The starting design is a 71-residue minibinder that lays its third strand alongside a strand of homoserine O-acetyltransferase from Microcystis. Its second helix and its loops rest against the surrounding target surface.

Target: MQVLEWALLYPEKTRSIAVIAASGRHSAWCIALGEAQRGAIYADPHWQGGNYALDRPPSRGLSAARMMAMTTYRSHASFESRFGREYGEGGEFTIARYLEYQGRKLVERFDANAYITLSRAMDRHDVTRTGKSYESVLQSIQQPTAIVAIDSDLLYPPVEQEELAKYIPNSELFWLRSPHGHDAFLMDGDMEALNDLLVTFGNGWEMGNGRGLGMVG

Starting design: GLEELVEALRRQPGVTSVRAQRLGEDPDGPVLLQVFNELFDPEIPAVAALDFADDLTPEEREEFARLLVRQ

Predicted starting complex, target first:
Amino acid sequence: MQVLEWALLYPEKTRSIAVIAASGRHSAWCIALGEAQRGAIYADPHWQGGNYALDRPPSRGLSAARMMAMTTYRSHASFESRFGREYGEGGEFTIARYLEYQGRKLVERFDANAYITLSRAMDRHDVTRTGKSYESVLQSIQQPTAIVAIDSDLLYPPVEQEELAKYIPNSELFWLRSPHGHDAFLMDGDMEALNDLLVTFGNGWEMGNGRGLGMVG
Amino acid sequence: GLEELVEALRRQPGVTSVRAQRLGEDPDGPVLLQVFNELFDPEIPAVAALDFADDLTPEEREEFARLLVRQ
Repeated sequence: MQVLEWALLYPEKTRSIAVIAASGRHSAWCIALGEAQRGAIYADPHWQGGNYALDRPPSRGLSAARMMAMTTYRSHASFESRFGREYGEGGEFTIARYLEYQGRKLVERFDANAYITLSRAMDRHDVTRTGKSYESVLQSIQQPTAIVAIDSDLLYPPVEQEELAKYIPNSELFWLRSPHGHDAFLMDGDMEALNDLLVTFGNGWEMGNGRGLGMVG
Repeated sequence: GLEELVEALRRQPGVTSVRAQRLGEDPDGPVLLQVFNELFDPEIPAVAALDFADDLTPEEREEFARLLVRQ
């Protein structure tokens, strides 16, 4: 999203860009995910409308918001292969233990008000701030653009990258095949594959052939 | 060049680490940036990949760094 904004604000400052597992705006899907997470924080009795005491923050609500977010960072296949229906020593599912741990870990270093503010800012960010259509703004991007979709991404599903590729005139759609969903950025093997895709795209425009890359003099 | 851009990113509020890689053989070619920030989700980096037309001025590096890290 930020790379698209930079290219729109300063078109002369970039020869090419890559948009990786992202969109130019939050869809209703992303907004709904964020609203449910914020709703979990609001439901915490310690929320106090954001006026909570620093030693009694809405930790349970923030933990729950993180747990919901984490379900969108991975995929069905990833959860099944890593956790399945395995039980921990306490008799709980290992997936439930994993989510509880991730929620507690965030609470140790993150503020609930910050979570609300940042997630709302992401929902409101839109490359079309000028009132022009989404399609029209995307069509104005003249730089060669690599668009990378992660096939298993539930947070920014591939349909969002396909829409970018439809309207950005000098774009090419690449697929990162990964079972890890949006978290593919954290996996060494997926990062290696991503680097290879981007090097291949970069080499194409360095050679100046213009085919599929949109480098037109 | 790239080292100065990485330092501009590191100066942004909450940034704990920056990973930067050149893509391809051109030392002035495309870059891949990953910026970890404790004021956001510290486990998920902001990711940017782009080819700058020219070396950025100090002011342009700061503007890019603010944009990439800002939410």

All structures and binding outcomes here are computational estimates, not measurements. Each design makes substitutions in the running best, which at first is the starting binder.

## Design 1

Problem: What does L23R+F52L do?

Solution: Predicted binding is far weaker. Binder loop residue Leu23 lay against target Leu198 and Val199, a greasy patch that probably suits arginine poorly, while strand residue Phe52 made a backbone hydrogen bond to target Arg15. No reliable pose emerges, and neither substitution can be singled out.

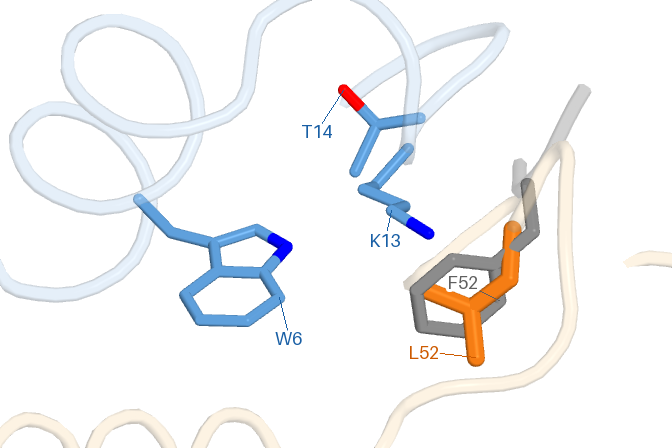
F52L near target Trp6, Lys13 and Thr14, with the old side chain gray, the new one orange and target residues blue. Only one of the repeated predictions is pictured each time, with dashes for its possible hydrogen bonds; only those that persist from model to model count as bonds in the text.

## Design 2

Problem: How does G24I+F52W fare?

Solution: It is predicted to bind far more weakly, with no dependable placement. Binder loop residue Gly24 only grazed target Val199. Both substitutions add bulk, so crowding is a possible cause.

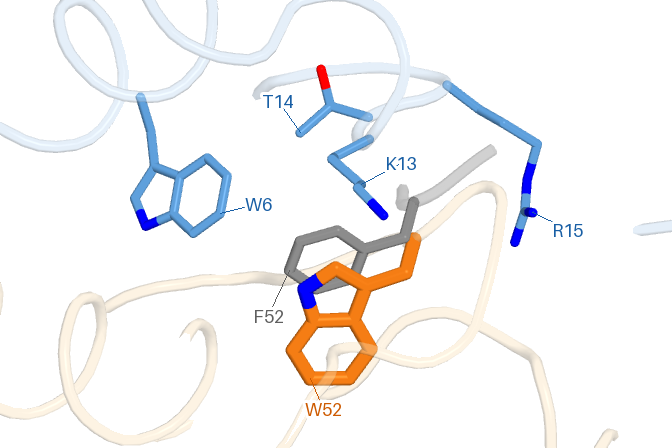
F52W beside target Trp6, Lys13 and Arg15.

## Design 3

Problem: What follows from L39P+A53D?

Solution: Much weaker binding is predicted. In the binder's loops, Leu39 brushed target Phe110 and Leu118, and Ala53 hydrogen-bonded through its backbone to target Lys13 and Arg15. Aspartate might disturb that close fit, but the new pose is too uncertain to tell.

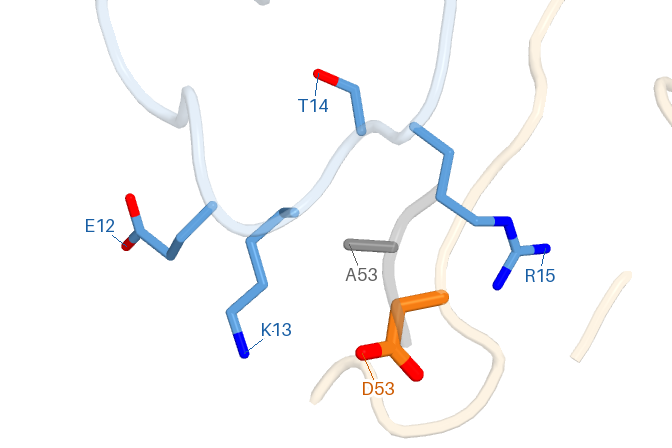
A53D among target Glu12, Lys13, Thr14 and Arg15.

## Design 4

Problem: How does E38N+D51V compare?

Solution: It is expected to bind far more weakly and cannot be reliably positioned. Binder loop residue Glu38 skimmed target Arg109 and Phe110. Strand residue Asp51 formed a salt bridge with target Arg15 and a hydrogen bond with Trp205, neither of which valine's side chain can make.

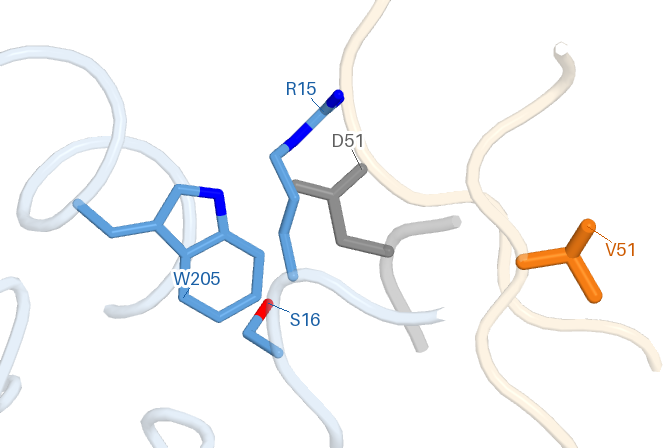
D51V laid onto the earlier pose, near target Arg15, Ser16 and Trp205.

## Design 5

Problem: What about E38N+D51N?

Solution: This design is predicted to bind more tightly and becomes the running best. Binder Asn38 rests on target Arg109 and adds a backbone hydrogen bond to it. Binder Asn51 loses the salt bridge and the bond to target Trp205 but keeps backbone pairing with Arg15 and Ser16. Only position 51 differs from Design 4, so asparagine is favored over valine, perhaps because an unbranched beta carbon and polar tip suit this site.

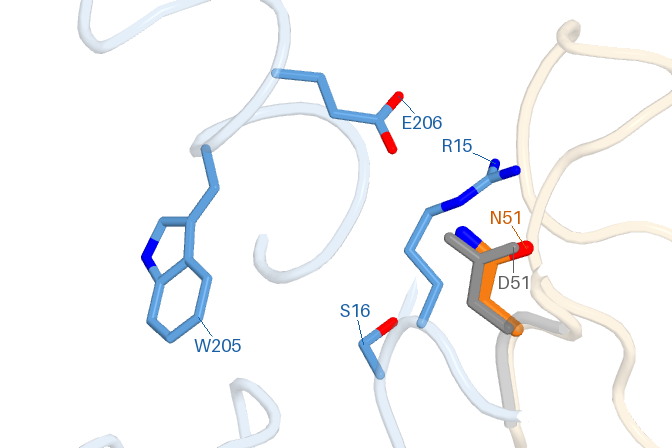
D51N beside target Arg15, Ser16 and Trp205.

## Design 6

Problem: What does P30M+L39P do?

Solution: Predicted binding tightens, and both substitutions are carried forward. Binder Pro30 had no lasting contact, whereas Met30 reaches from its loop to hydrophobic target Ala18, Leu198 and Phe201. Binder Pro39 keeps leucine's contact with target Phe110, adding Leu118 and a backbone hydrogen bond to Arg109. Either may help by burying nonpolar surface, and proline's acceptance here casts suspicion on A53D in Design 3.

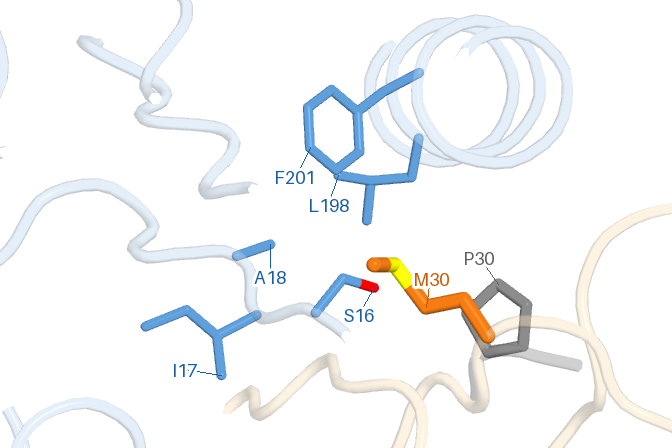
P30M near target Ala18, Leu198 and Phe201.

## Design 7

Problem: How does Q21V+L67Q fare?

Solution: It is predicted to bind far more weakly. Binder helix residue Leu67 sat against target Gln2, Glu5 and Trp6; polar glutamine loses Trp6, plausibly weakening a hydrophobic anchor. On the binder's first strand, Val21 gives up a faint contact with target Asn195.

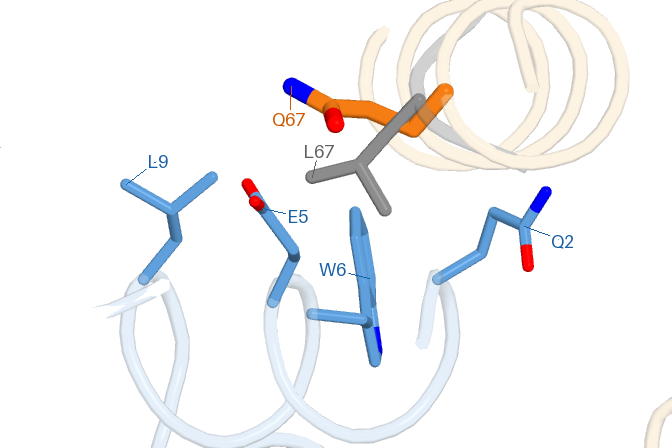
L67Q beside target Gln2, Glu5, Trp6 and Leu9.

## Design 8

Problem: What comes of D26H+F64K?

Solution: Computed binding is far weaker, with no trustworthy pose. D26H removes a binder loop charge close to the like-charged target Glu206. However, F64K replaces a helix ring lying on target Trp6 with a charged chain, which seems the likelier liability.

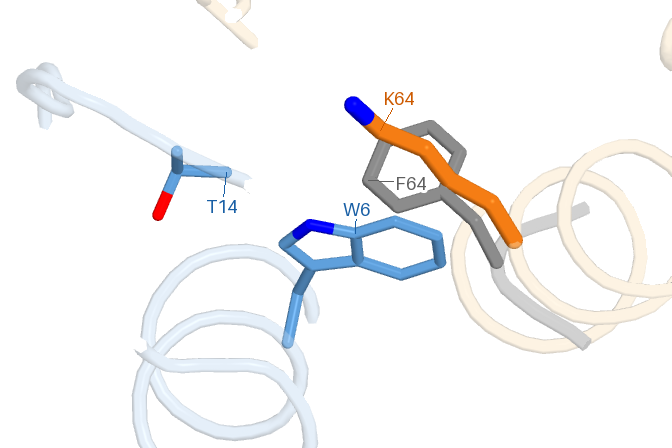
F64K near target Trp6 and Thr14.

## Design 9

Problem: How does Q21G+D41F compare?

Solution: Weaker binding is predicted. Binder loop residue Asp41 made a salt bridge with target Arg66 and a hydrogen bond with Tyr73. Phenylalanine touches both, plus Ala69, but packing may not replace those polar bonds. Glycine could also loosen the binder's first strand.

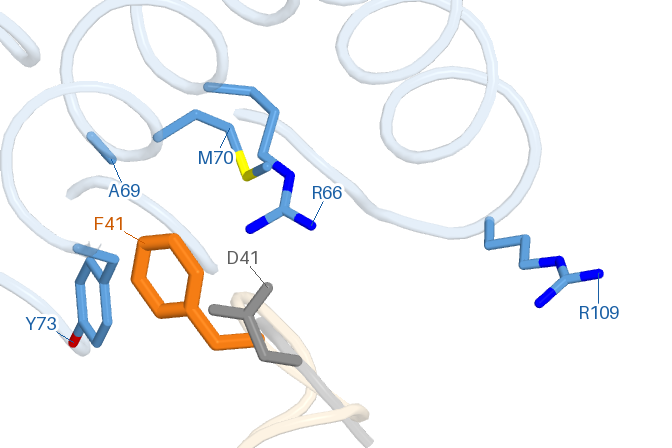
D41F among target Arg66, Ala69 and Tyr73.

## Design 10

Problem: What does L23M+D54E do?

Solution: The pair is predicted to bind more weakly. Binder Met23 meets target Asn195 and Leu198 as leucine did, and loop residue Glu54 gains a salt bridge with target Lys13. These contacts do not explain the decline, although binder Asp41 loses its hydrogen bond elsewhere.

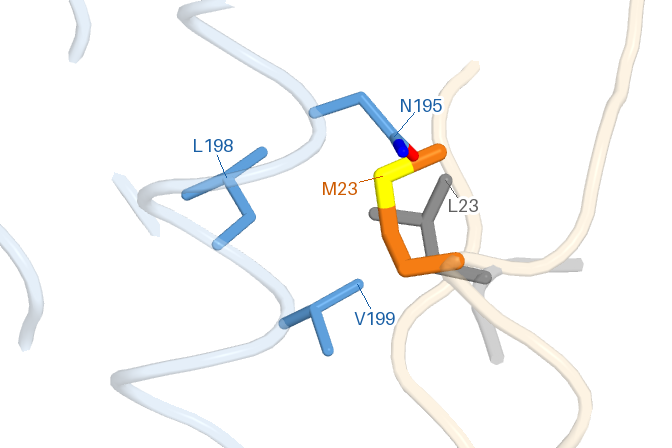
L23M beside target Asn195, Leu198 and Val199.

## Design 11

Problem: What follows from M30P+L67A?

Solution: Modelled binding weakens greatly. Binder Pro30 abandons target Ala18, Leu198 and Phe201, while the short Ala67 scarcely reaches target Gln2 and Trp6. Lost hydrophobic packing at either site could be responsible.

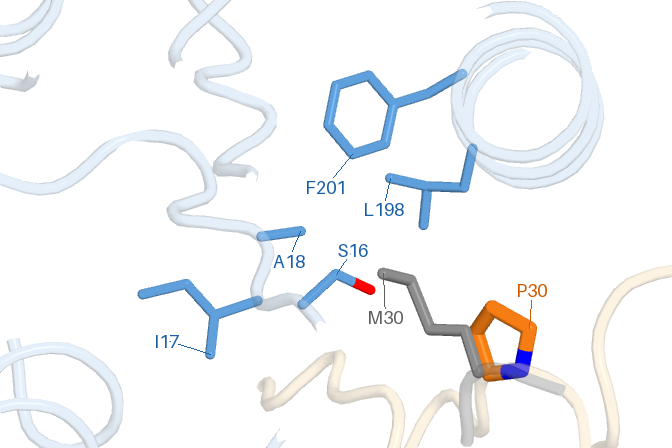
M30P near target Ala18, Leu198 and Phe201.

## Design 12

Problem: How does G24Y+N51Q fare?

Solution: It is predicted to bind about as tightly, so the running best stands. Binder Tyr24 settles against target Val199 and Gly202, hydrogen-bonding to the latter's backbone. Binder Gln51 preserves strand pairing and adds a hydrogen bond to target Ser16. The extra contacts bring no evident net benefit.

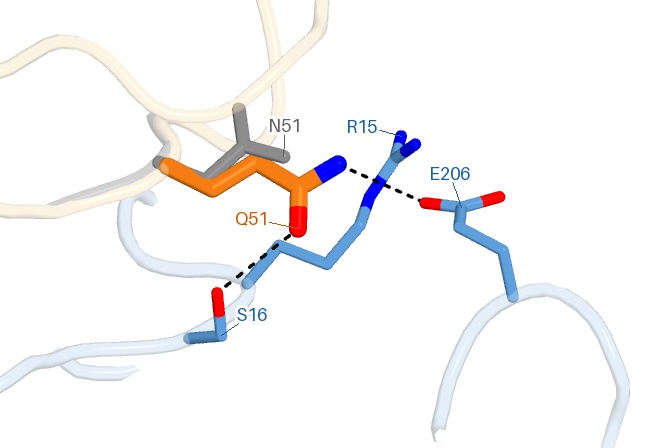
N51Q beside target Arg15, Ser16 and Glu206.

## Design 13

Problem: What comes of D41E+R70Y?

Solution: Binding is expected to weaken. Binder Glu41 retains the salt bridge to target Arg66 but not the hydrogen bond to Tyr73. Near the binder's end, Arg70 bonded to target Gln2, Glu5 and His125, whereas tyrosine merely brushes Gln2. Those losses may outweigh relief from the like charge of target Arg129.

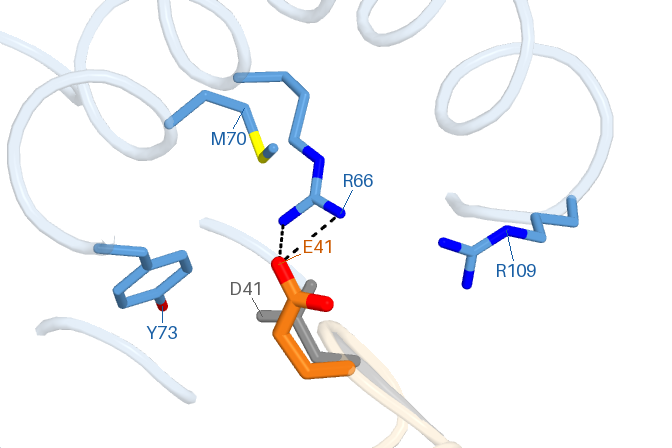
D41E near target Arg66 and Tyr73.

## Design 14

Problem: What does L23W+V47L do?

Solution: This design is predicted to bind far more weakly. Binder Trp23 trades target Asn195 for Val199, and strand residue Leu47 adds target Ile20 while keeping Phe185. Binder Met30 loses target Leu198, hinting at crowding, but the contacts do not account for so large a drop.

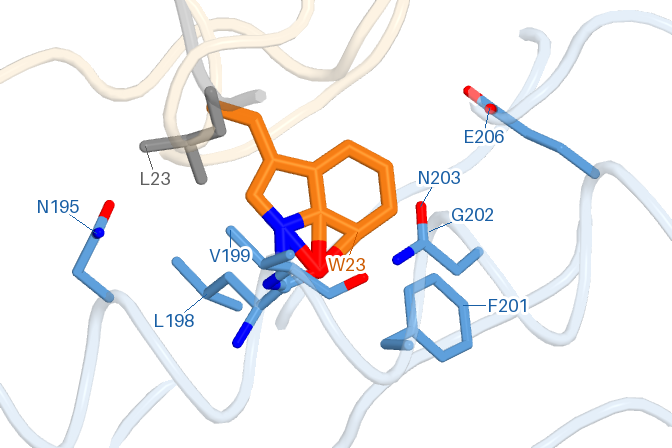
L23W among target Asn195, Leu198 and Val199.

## Design 15

Problem: How does E60D+E63S compare?

Solution: Predicted binding is essentially unchanged, and neither substitution is kept. On the binder's second helix, Asp60 maintains the salt bridge with target Lys13, while Ser63 loses glutamate's contact with target Tyr10. Long side chains appear dispensable here.

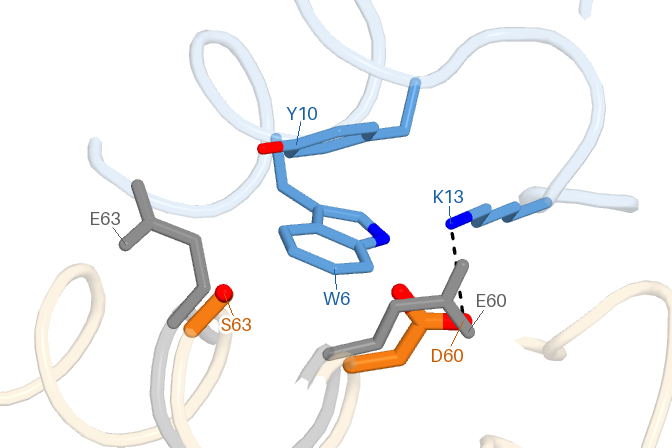
E60D+E63S beside target Trp6, Tyr10 and Lys13.

## Design 16

Problem: What follows from P39T+A53T?

Solution: The prediction is weaker binding. Binder Thr39 loses proline's hold on target Arg109 and Leu118 and hardly meets Phe110. Neighboring binder Phe40 loses backbone hydrogen bonds, suggesting that proline shapes this loop. Binder Thr53 gains hydrogen bonds to target Glu12 and Thr14 but drops the one to Arg15.

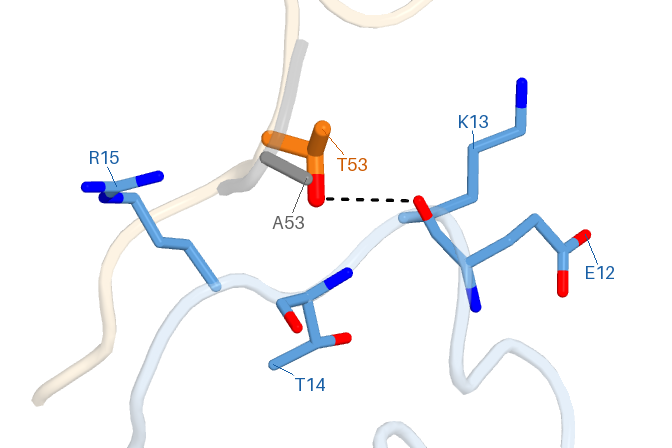
A53T among target Glu12, Lys13, Thr14 and Arg15.

## Design 17

Problem: How does G29N+R70Y fare?

Solution: It is predicted to bind more weakly. Binder loop position 29 has no lasting target contact before or after. Binder Tyr70 again forfeits the salt bridge with target Glu5 and the hydrogen bond with His125. Together with Design 13, this suggests that arginine matters, without isolating it.

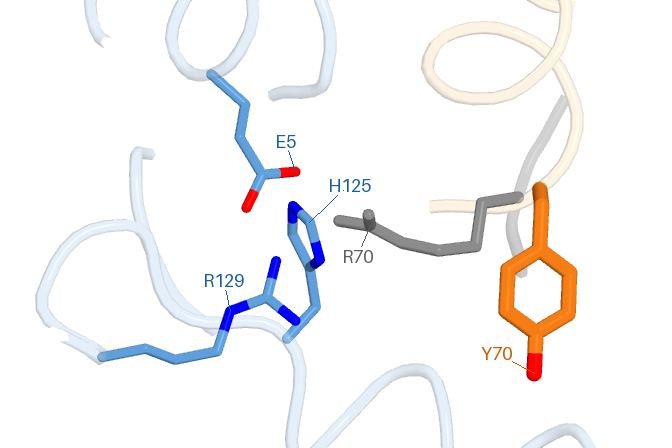
R70Y near target Glu5, His125 and Arg129.

## Design 18

Problem: What does L32I+F52L do?

Solution: Computed binding is weaker. Ile32, on the binder's second strand, sits more firmly on target Leu198, and binder Leu52 still meets target Trp6. An aromatic ring may suit that tryptophan better, but mixed gains and losses elsewhere leave the cause unclear.

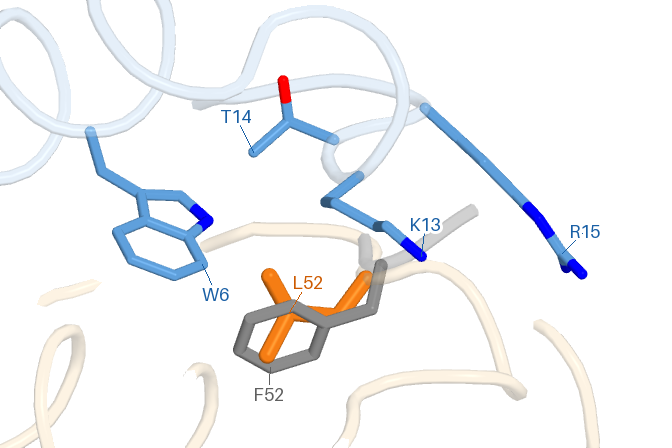
F52L beside target Trp6, Lys13 and Arg15.

## What the target wants

The best overall is Design 6, carrying P30M+E38N+L39P+D51N, which is predicted to bind far more tightly than the start.

Final design: GLEELVEALRRQPGVTSVRAQRLGEDPDGMVLLQVFNNPFDPEIPAVAALNFADDLTPEEREEFARLLVRQ

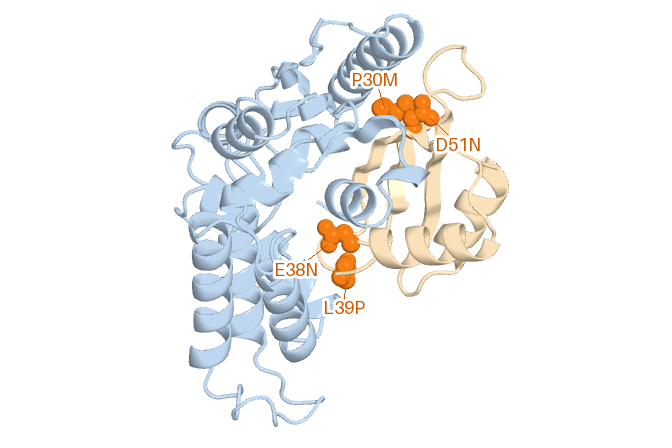
The final complex, with the target pale blue, the binder pale orange and the substituted side chains as orange spheres.

The predictions favor a binder whose backbone at positions 49 to 53 pairs with the target strand, with asparagine or glutamine at 51, aromatic Phe52 and small Ala53. They also favor hydrophobic binder Leu23 and Met30 around target Leu198, and binder Phe64 and Leu67 on target Trp6. Binder Asn38, Pro39 and Phe40 fit the region around target Arg109, while binder Asp41 and Arg70 supply opposite charges for target Arg66 and Glu5.

Since substitutions came in pairs, most single-position preferences remain inferences. The predictions argue against valine at binder position 51, charge or extra bulk at 23, polar or small replacements on the tryptophan-facing helix positions 64 and 67, and giving up the polar bonds at 41 and 70.